Recognition of a P-II nitrogen regulator by a nanobody

The target was a P-II family nitrogen regulator from Eubacteriales, possibly a single domain of the full protein. The binder was a nanobody of 125 residues, numbered here sequentially rather than by an antibody convention. All structures and outcomes came from computer prediction, and real binding may differ.

Target sequence: MELSRIEIITNNSKIEALKNAMGKYGITGMTVSQVLGCGVQFGTQEYEVEQKKEPTLLPKDLVMLVLPTKDVPAFLKFVQEELYTGHIGDGKIFVSAVTNAIRVRTGEDGLDALCQN

Starting nanobody: QVQLQESGGGLVQAGGSLRLSCAASGRTSSTHAMGWFRQAPGKEREFVATILLNIDFTYYTDSVKGRFTISRDNAKNTVYLQMNSLKPDDTAVYYCAASGRKIPFISLERWYDYWGQGTQVTVSS

Predicted starting complex, target first:
Amino acid sequence: MELSRIEIITNNSKIEALKNAMGKYGITGMTVSQVLGCGVQFGTQEYEVEQKKEPTLLPKDLVMLVLPTKDVPAFLKFVQEELYTGHIGDGKIFVSAVTNAIRVRTGEDGLDALCQN
Amino acid sequence: QVQLQESGGGLVQAGGSLRLSCAASGRTSSTHAMGWFRQAPGKEREFVATILLNIDFTYYTDSVKGRFTISRDNAKNTVYLQMNSLKPDDTAVYYCAASGRKIPFISLERWYDYWGQGTQVTVSS
């Protein structure tokens, strides 16, 4: 079974709502990291004189989880709907291939490594 | 623990409509998701649509988007699949499925614990 990693970068003001919504969806295997990031800010009002202004690192939350690839479209629809109502603006979602997952305690791999207990 | 009974299948001409029903009985209070799968002759069973009962989130396979609608009646523990603009390719045995646990993988049949017997839908040209 093919696996995909999902990475969601969003503002820290939205993380509790996202976490709660994902729990209701059925996702319990996720990792949240607090990070600093800067975005490309095309069209800022400060571009004229301050084009040399250095990027500002802002607090963001990075949520990571792994899903079967065939289930990714359903998950993305759910997340987009949830974040849209929460003003998703500068949030981003990255999807990448995962060649394998391994549960260290049991040696289970692939999809079986993603199942709780 | 949960028993599922489909109804509403039958023969219909292309372009027509059918509404499938799936009545759940037993310990239905623990049901997280209910959905529909179908199996055409000589093919593997495929996902059609599902609804997450706690949040009313719905998802459809691409081939039925805009034509099929999944809905529910909480009072009757029943899920419906309204099938409009039916095509001969929709001919299959349609199975109702339910999960008694939260599942992170709503389009994968292995995570649905309970299954109905199936109802035949035949779409003639």

The site combined helix faces around target Tyr25 and Phe78, a strand carrying Leu67 and Pro68, and a stretch near the C-terminus around Leu111. Its charged residues included Lys24, Asp71, Lys77 and Asp112. The nanobody approached mainly through its CDR2 and CDR3 loops. Each candidate was made from the working design, the best so far, and compared with it.

1. Mutation of leucine 108 to tryptophan, in CDR3, sent computed binding sharply down. The leucine had rested against target Pro68, Lys70 and Leu111, whereas the candidate could not be placed reliably on the target. The indole ring was probably too large for that space, and leucine stayed.

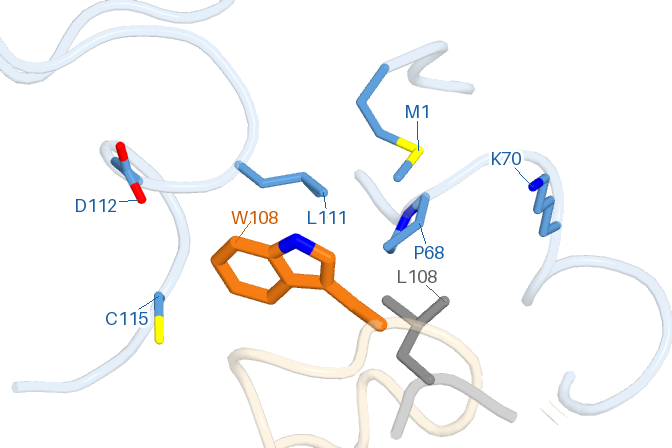
Leucine 108 to tryptophan near target Pro68, Lys70 and Leu111, with the old side chain gray, the new one orange and target residues blue. Dashes in these pictures mark polar contacts in a single prediction; the text follows the consensus of the predictions, so the two can differ.

2. Changing proline 104 to leucine, also in CDR3, left predicted affinity about level. Proline had only grazed target Tyr25, Gly26, Ile27 and Asp71, while leucine settled against Ile27 and Leu67. The added hydrophobic contact brought no evident benefit, and the mutation was not kept.

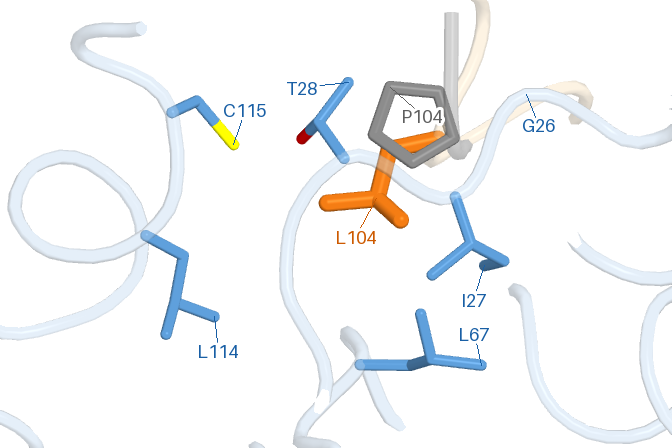
Proline 104 to leucine beside target Gly26, Ile27 and Leu67.

3. A candidate combining tyrosine 59 to asparagine in CDR2 with serine 107 to alanine in CDR3 ranked far lower. The tyrosine had covered target Pro73, Ala74 and Lys77, and the serine had hydrogen-bonded to target Asp71 through both backbone and side chain. No credible complex emerged. Losing the ring, the hydroxyl of the serine or both could have been responsible, and neither mutation was retained.

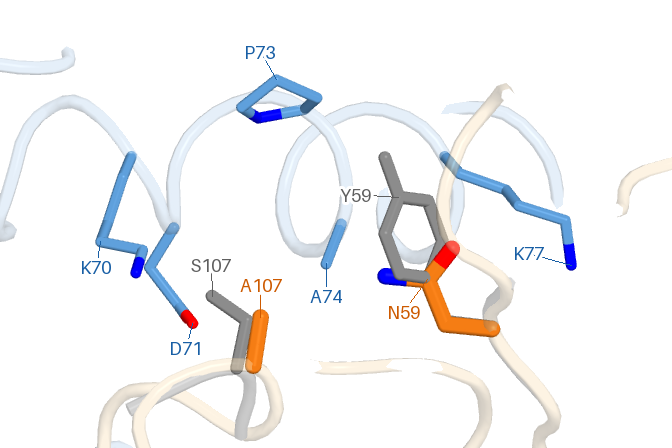
Tyrosine 59 to asparagine and serine 107 to alanine, overlaid on the earlier pose near target Asp71, Pro73, Ala74 and Lys77.

4. With threonine 58 to tryptophan in CDR2 and isoleucine 106 to histidine in CDR3, the modelled interface deteriorated severely. The threonine backbone had bonded to target Lys77. The isoleucine had lain against target Tyr25 and Ala74, its backbone bonded to Asp71. The candidate's placement was uncertain, perhaps because of bulk at 58 or a polar ring in the nonpolar seat of 106. Both mutations were dropped.

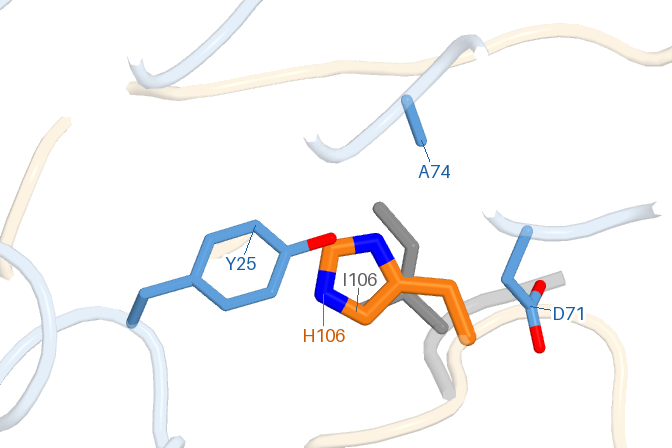
Isoleucine 106 to histidine beside target Tyr25, Asp71 and Ala74.

5. Leucine 52 to isoleucine, in CDR2, raised predicted affinity. Both isomers leaned on target Tyr25, but binder Pro104 now also pressed against target Ile27. Branching nearer the backbone may have subtly reseated the loops, although the contacts did not establish a cause. This candidate became the working design.

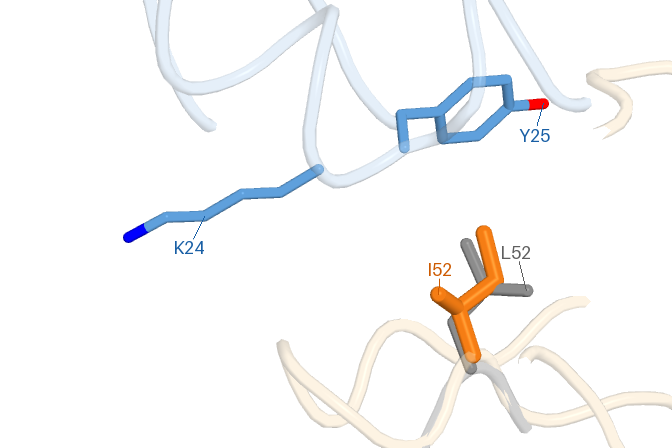
Leucine 52 to isoleucine beside target Lys24 and Tyr25.

6. When leucine 108 was changed to asparagine, computed binding went down. In the working design the leucine fitted against target Met1, Pro68 and Lys70; asparagine merely brushed Met1, Lys70, Asp71 and Leu111. A polar amide seemed a poor substitute for a hydrocarbon side chain on this surface, and leucine remained.

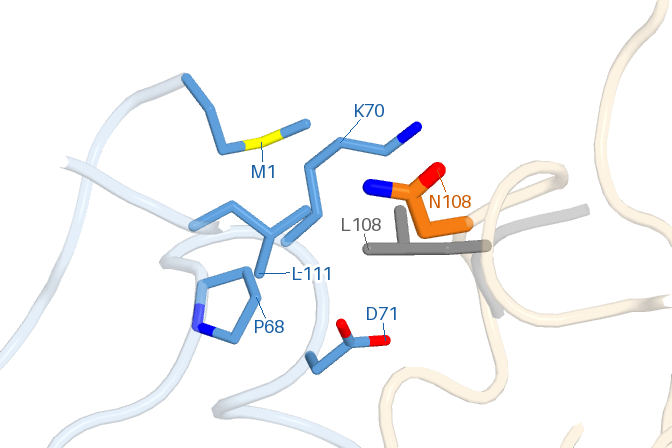
Leucine 108 to asparagine among target Met1, Pro68, Lys70, Asp71 and Leu111.

7. Leucine 108 to tryptophan, now in the presence of binder Ile52, ranked far lower. The fit against target Met1, Pro68 and Lys70 again gave way to an unreliable placement, and the candidate was discarded. Together with the asparagine result, this suggested that the position needed both nonpolar character and moderate size.

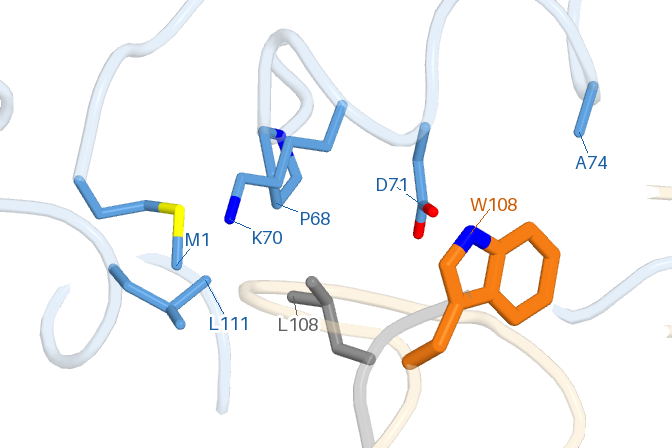
Leucine 108 to tryptophan, overlaid on the earlier pose near target Met1, Pro68, Lys70 and Leu111.

8. Asparagine 54 to glutamate in CDR2, together with serine 107 to threonine, improved the modelled interface. The asparagine, initially bonded to the backbone of target Lys24, had by now no stable partner. Glutamate lay along that lysine, where its negative charge may also have helped. Threonine preserved the hydrogen bonds to target Asp71 and added close contact with it, although binder Arg110 lost its contact with target Leu111. The contributions could not be separated, and both mutations entered the working design.

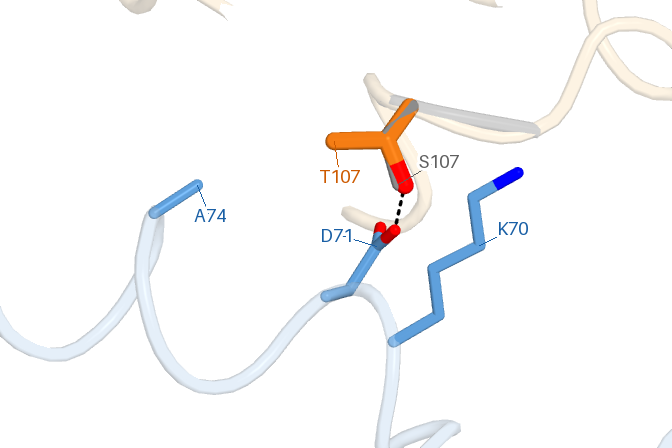
Serine 107 to threonine beside target Lys70, Asp71 and Ala74.

9. Predicted affinity fell steeply on mutating threonine 107 to isoleucine. Threonine had been both bonded to and nestled against target Asp71, but the candidate found no dependable position. Isoleucine is similarly branched yet larger and without a hydroxyl, so it probably left the carboxylate short of a partner. Threonine was kept.

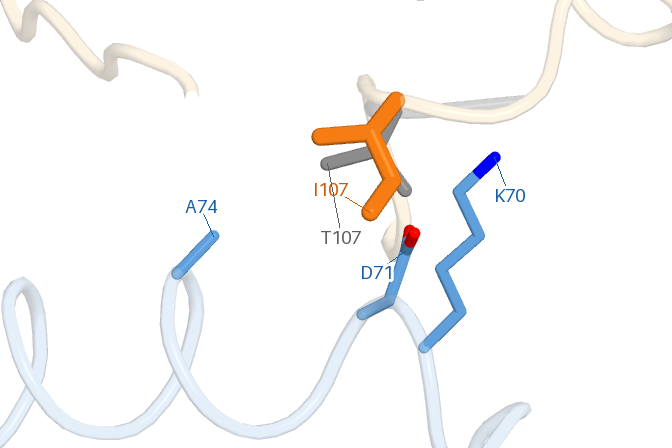
Threonine 107 to isoleucine, overlaid on the earlier pose near target Lys70, Asp71 and Ala74.

10. Phenylalanine 57 to threonine, in CDR2, caused a large drop in computed binding. The ring had spanned target Tyr25, Lys77 and Phe78, and without it the complex could not be modelled with confidence. A small polar residue presumably could not cover this aromatic patch, and the mutation was rejected.

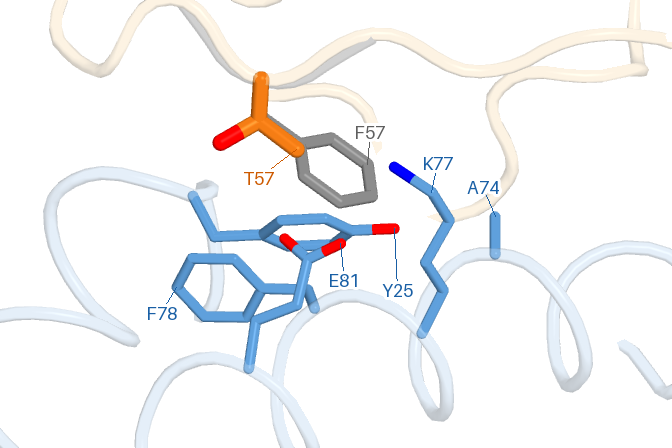
Phenylalanine 57 to threonine, overlaid on the earlier pose near target Tyr25, Lys77 and Phe78.

11. The candidate carrying isoleucine 103 to threonine, in CDR3, ranked about the same. Either residue only skimmed target Tyr25 and Gly26, which suggested a peripheral position. Binder Thr107 sat less snugly against target Asp71, with no clear net effect. The working design was unchanged.

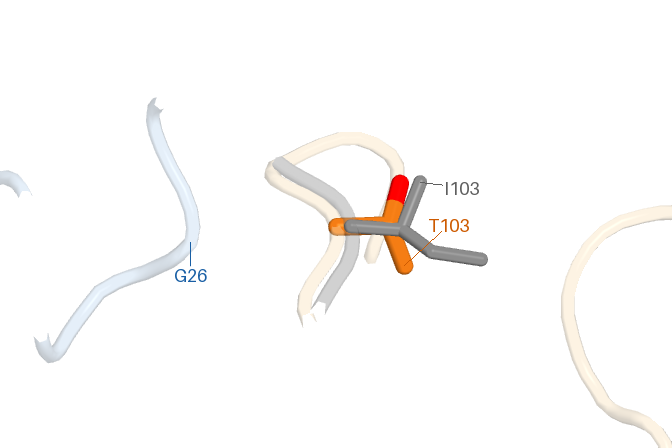
Isoleucine 103 to threonine near target Gly26.

12. Replacing threonine 107 with tyrosine made the modelled interface deteriorate badly. The close, hydrogen-bonded fit to target Asp71 was lost to an uncertain placement. Tyrosine has a hydroxyl, but holds it at the far end of a bulky ring, so the site apparently required one near the backbone. Threonine again stayed.

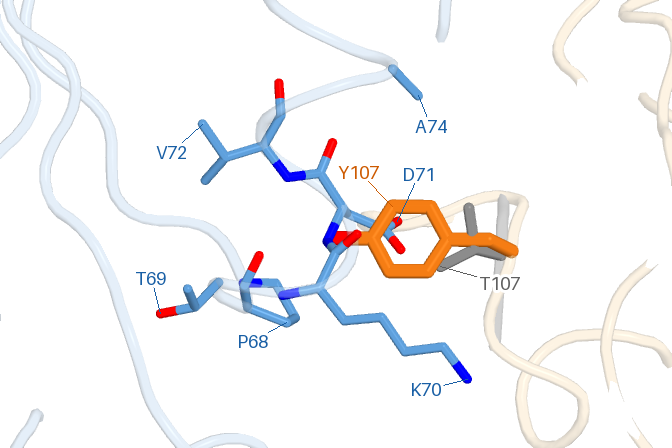
Threonine 107 to tyrosine, overlaid on the earlier pose near target Pro68, Lys70, Asp71 and Ala74.

13. Arginine 101 to glutamine, in CDR3, barely moved predicted affinity. Arginine had hydrogen-bonded to Asn117, the target's last residue, while glutamine made no lasting contact. A bond to an exposed chain end was probably worth little. The mutation was not carried forward.

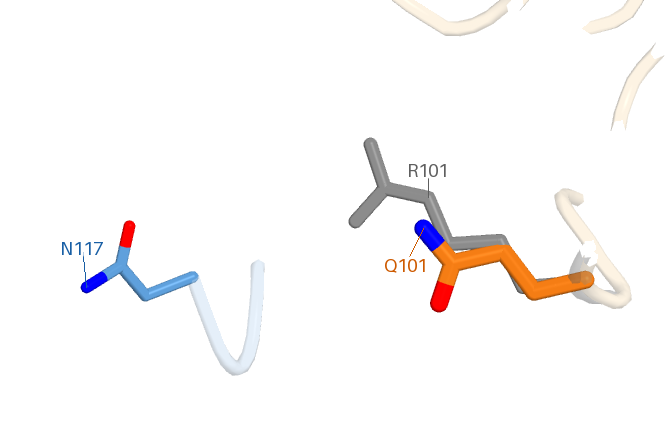
Arginine 101 to glutamine near target Asn117.

14. Glutamate 54 to aspartate, paired with arginine 101 to asparagine, ranked lower. The contacts with target Lys24 and Asn117 both disappeared, and binder Pro104 eased away from target Gly26 and Leu67. Since the Asn117 bond had just appeared dispensable, the shorter reach of aspartate was the likelier cause, though it was not tested alone. Neither mutation was adopted.

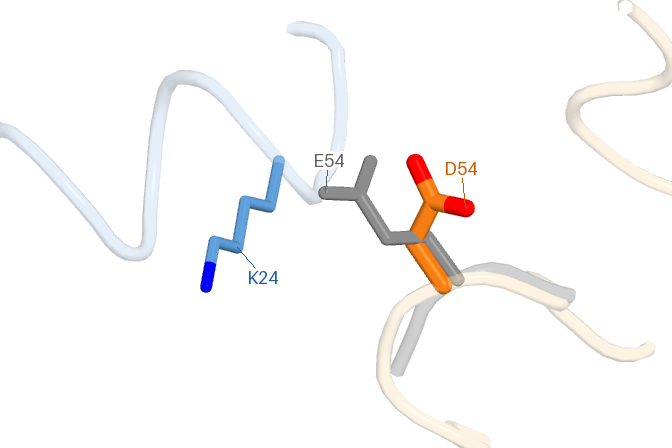
Glutamate 54 to aspartate beside target Lys24.

15. Computed binding held roughly steady with proline 104 to serine. Proline had by then lain against target Tyr25, Gly26, Ile27 and Leu67. Serine kept the Ile27 contact and hydrogen-bonded to the Gly26 backbone, while binder Arg110 regained target Leu111. These gains may have offset the losses, and proline remained.

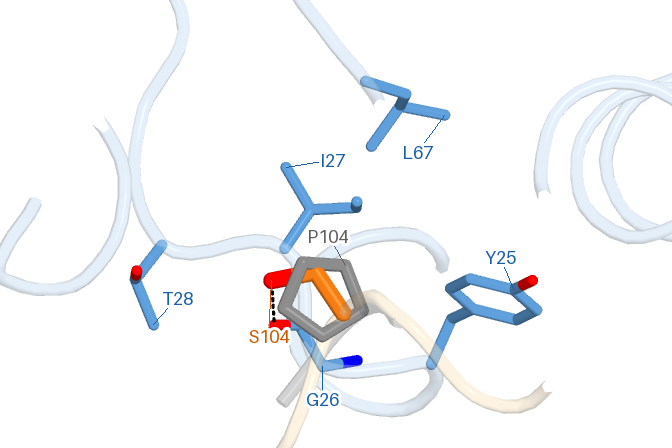
Proline 104 to serine among target Tyr25, Gly26, Ile27 and Leu67.

16. On mutation of the binder's tryptophan 111 to glutamate, in CDR3, predicted affinity rose. Tryptophan had rested on target Cys115, which glutamate scarcely reached. Elsewhere, binder Phe105 gained contact with target Leu114, and binder Leu108 and Arg110 with target Leu111, while binder Pro104 loosened from target Gly26 and Leu67. Removing the large ring may have let the loop settle onto the leucines. The mutation was kept.

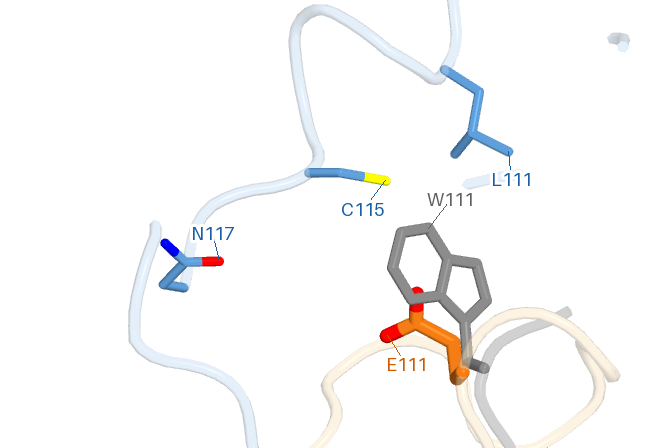
Binder tryptophan 111 to glutamate near target Leu111, Cys115 and Asn117.

Candidate 16 was the best overall, ranking far higher than the starting nanobody with a confidently predicted interface. It carried leucine 52 to isoleucine, asparagine 54 to glutamate, serine 107 to threonine and tryptophan 111 to glutamate.

Final nanobody: QVQLQESGGGLVQAGGSLRLSCAASGRTSSTHAMGWFRQAPGKEREFVATIILEIDFTYYTDSVKGRFTISRDNAKNTVYLQMNSLKPDDTAVYYCAASGRKIPFITLEREYDYWGQGTQVTVSS

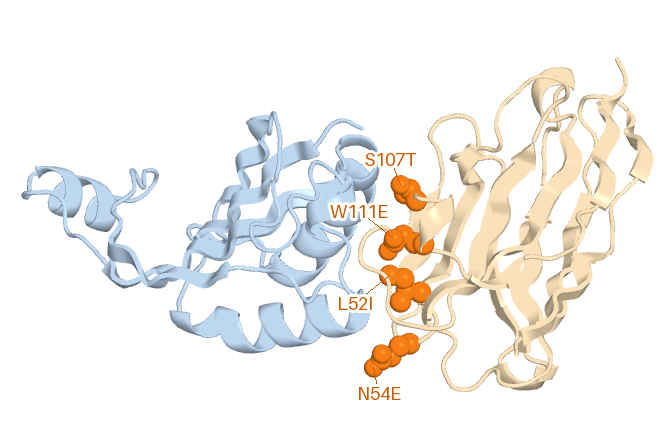
The final complex, with the target pale blue, the binder pale orange and the side chains that differ from the start as orange spheres.

The predictions favored a binder that covered two largely nonpolar patches and met target Asp71 between them with a small hydroxyl residue, threonine or serine at binder position 107. On one side they favored a ring at 57 over target Tyr25 and Phe78, with isoleucine at 52. On the other they favored leucine at 108 against target Met1, Pro68, Lys70 and Leu111. At the edges, glutamate was preferred to tryptophan at binder position 111, and glutamate at 54 appeared to suit target Lys24.

Binder Tyr59, Phe105, Ile106 and Arg110, the last forming a salt bridge with target Asp112, also stayed in the modelled interface, though none was varied alone. Binder positions 101, 103 and 104 tolerated the single mutations tried. The predictions argued against a small polar residue at 57, a larger or purely nonpolar one at 107, and either a bulky ring or a polar amide at 108.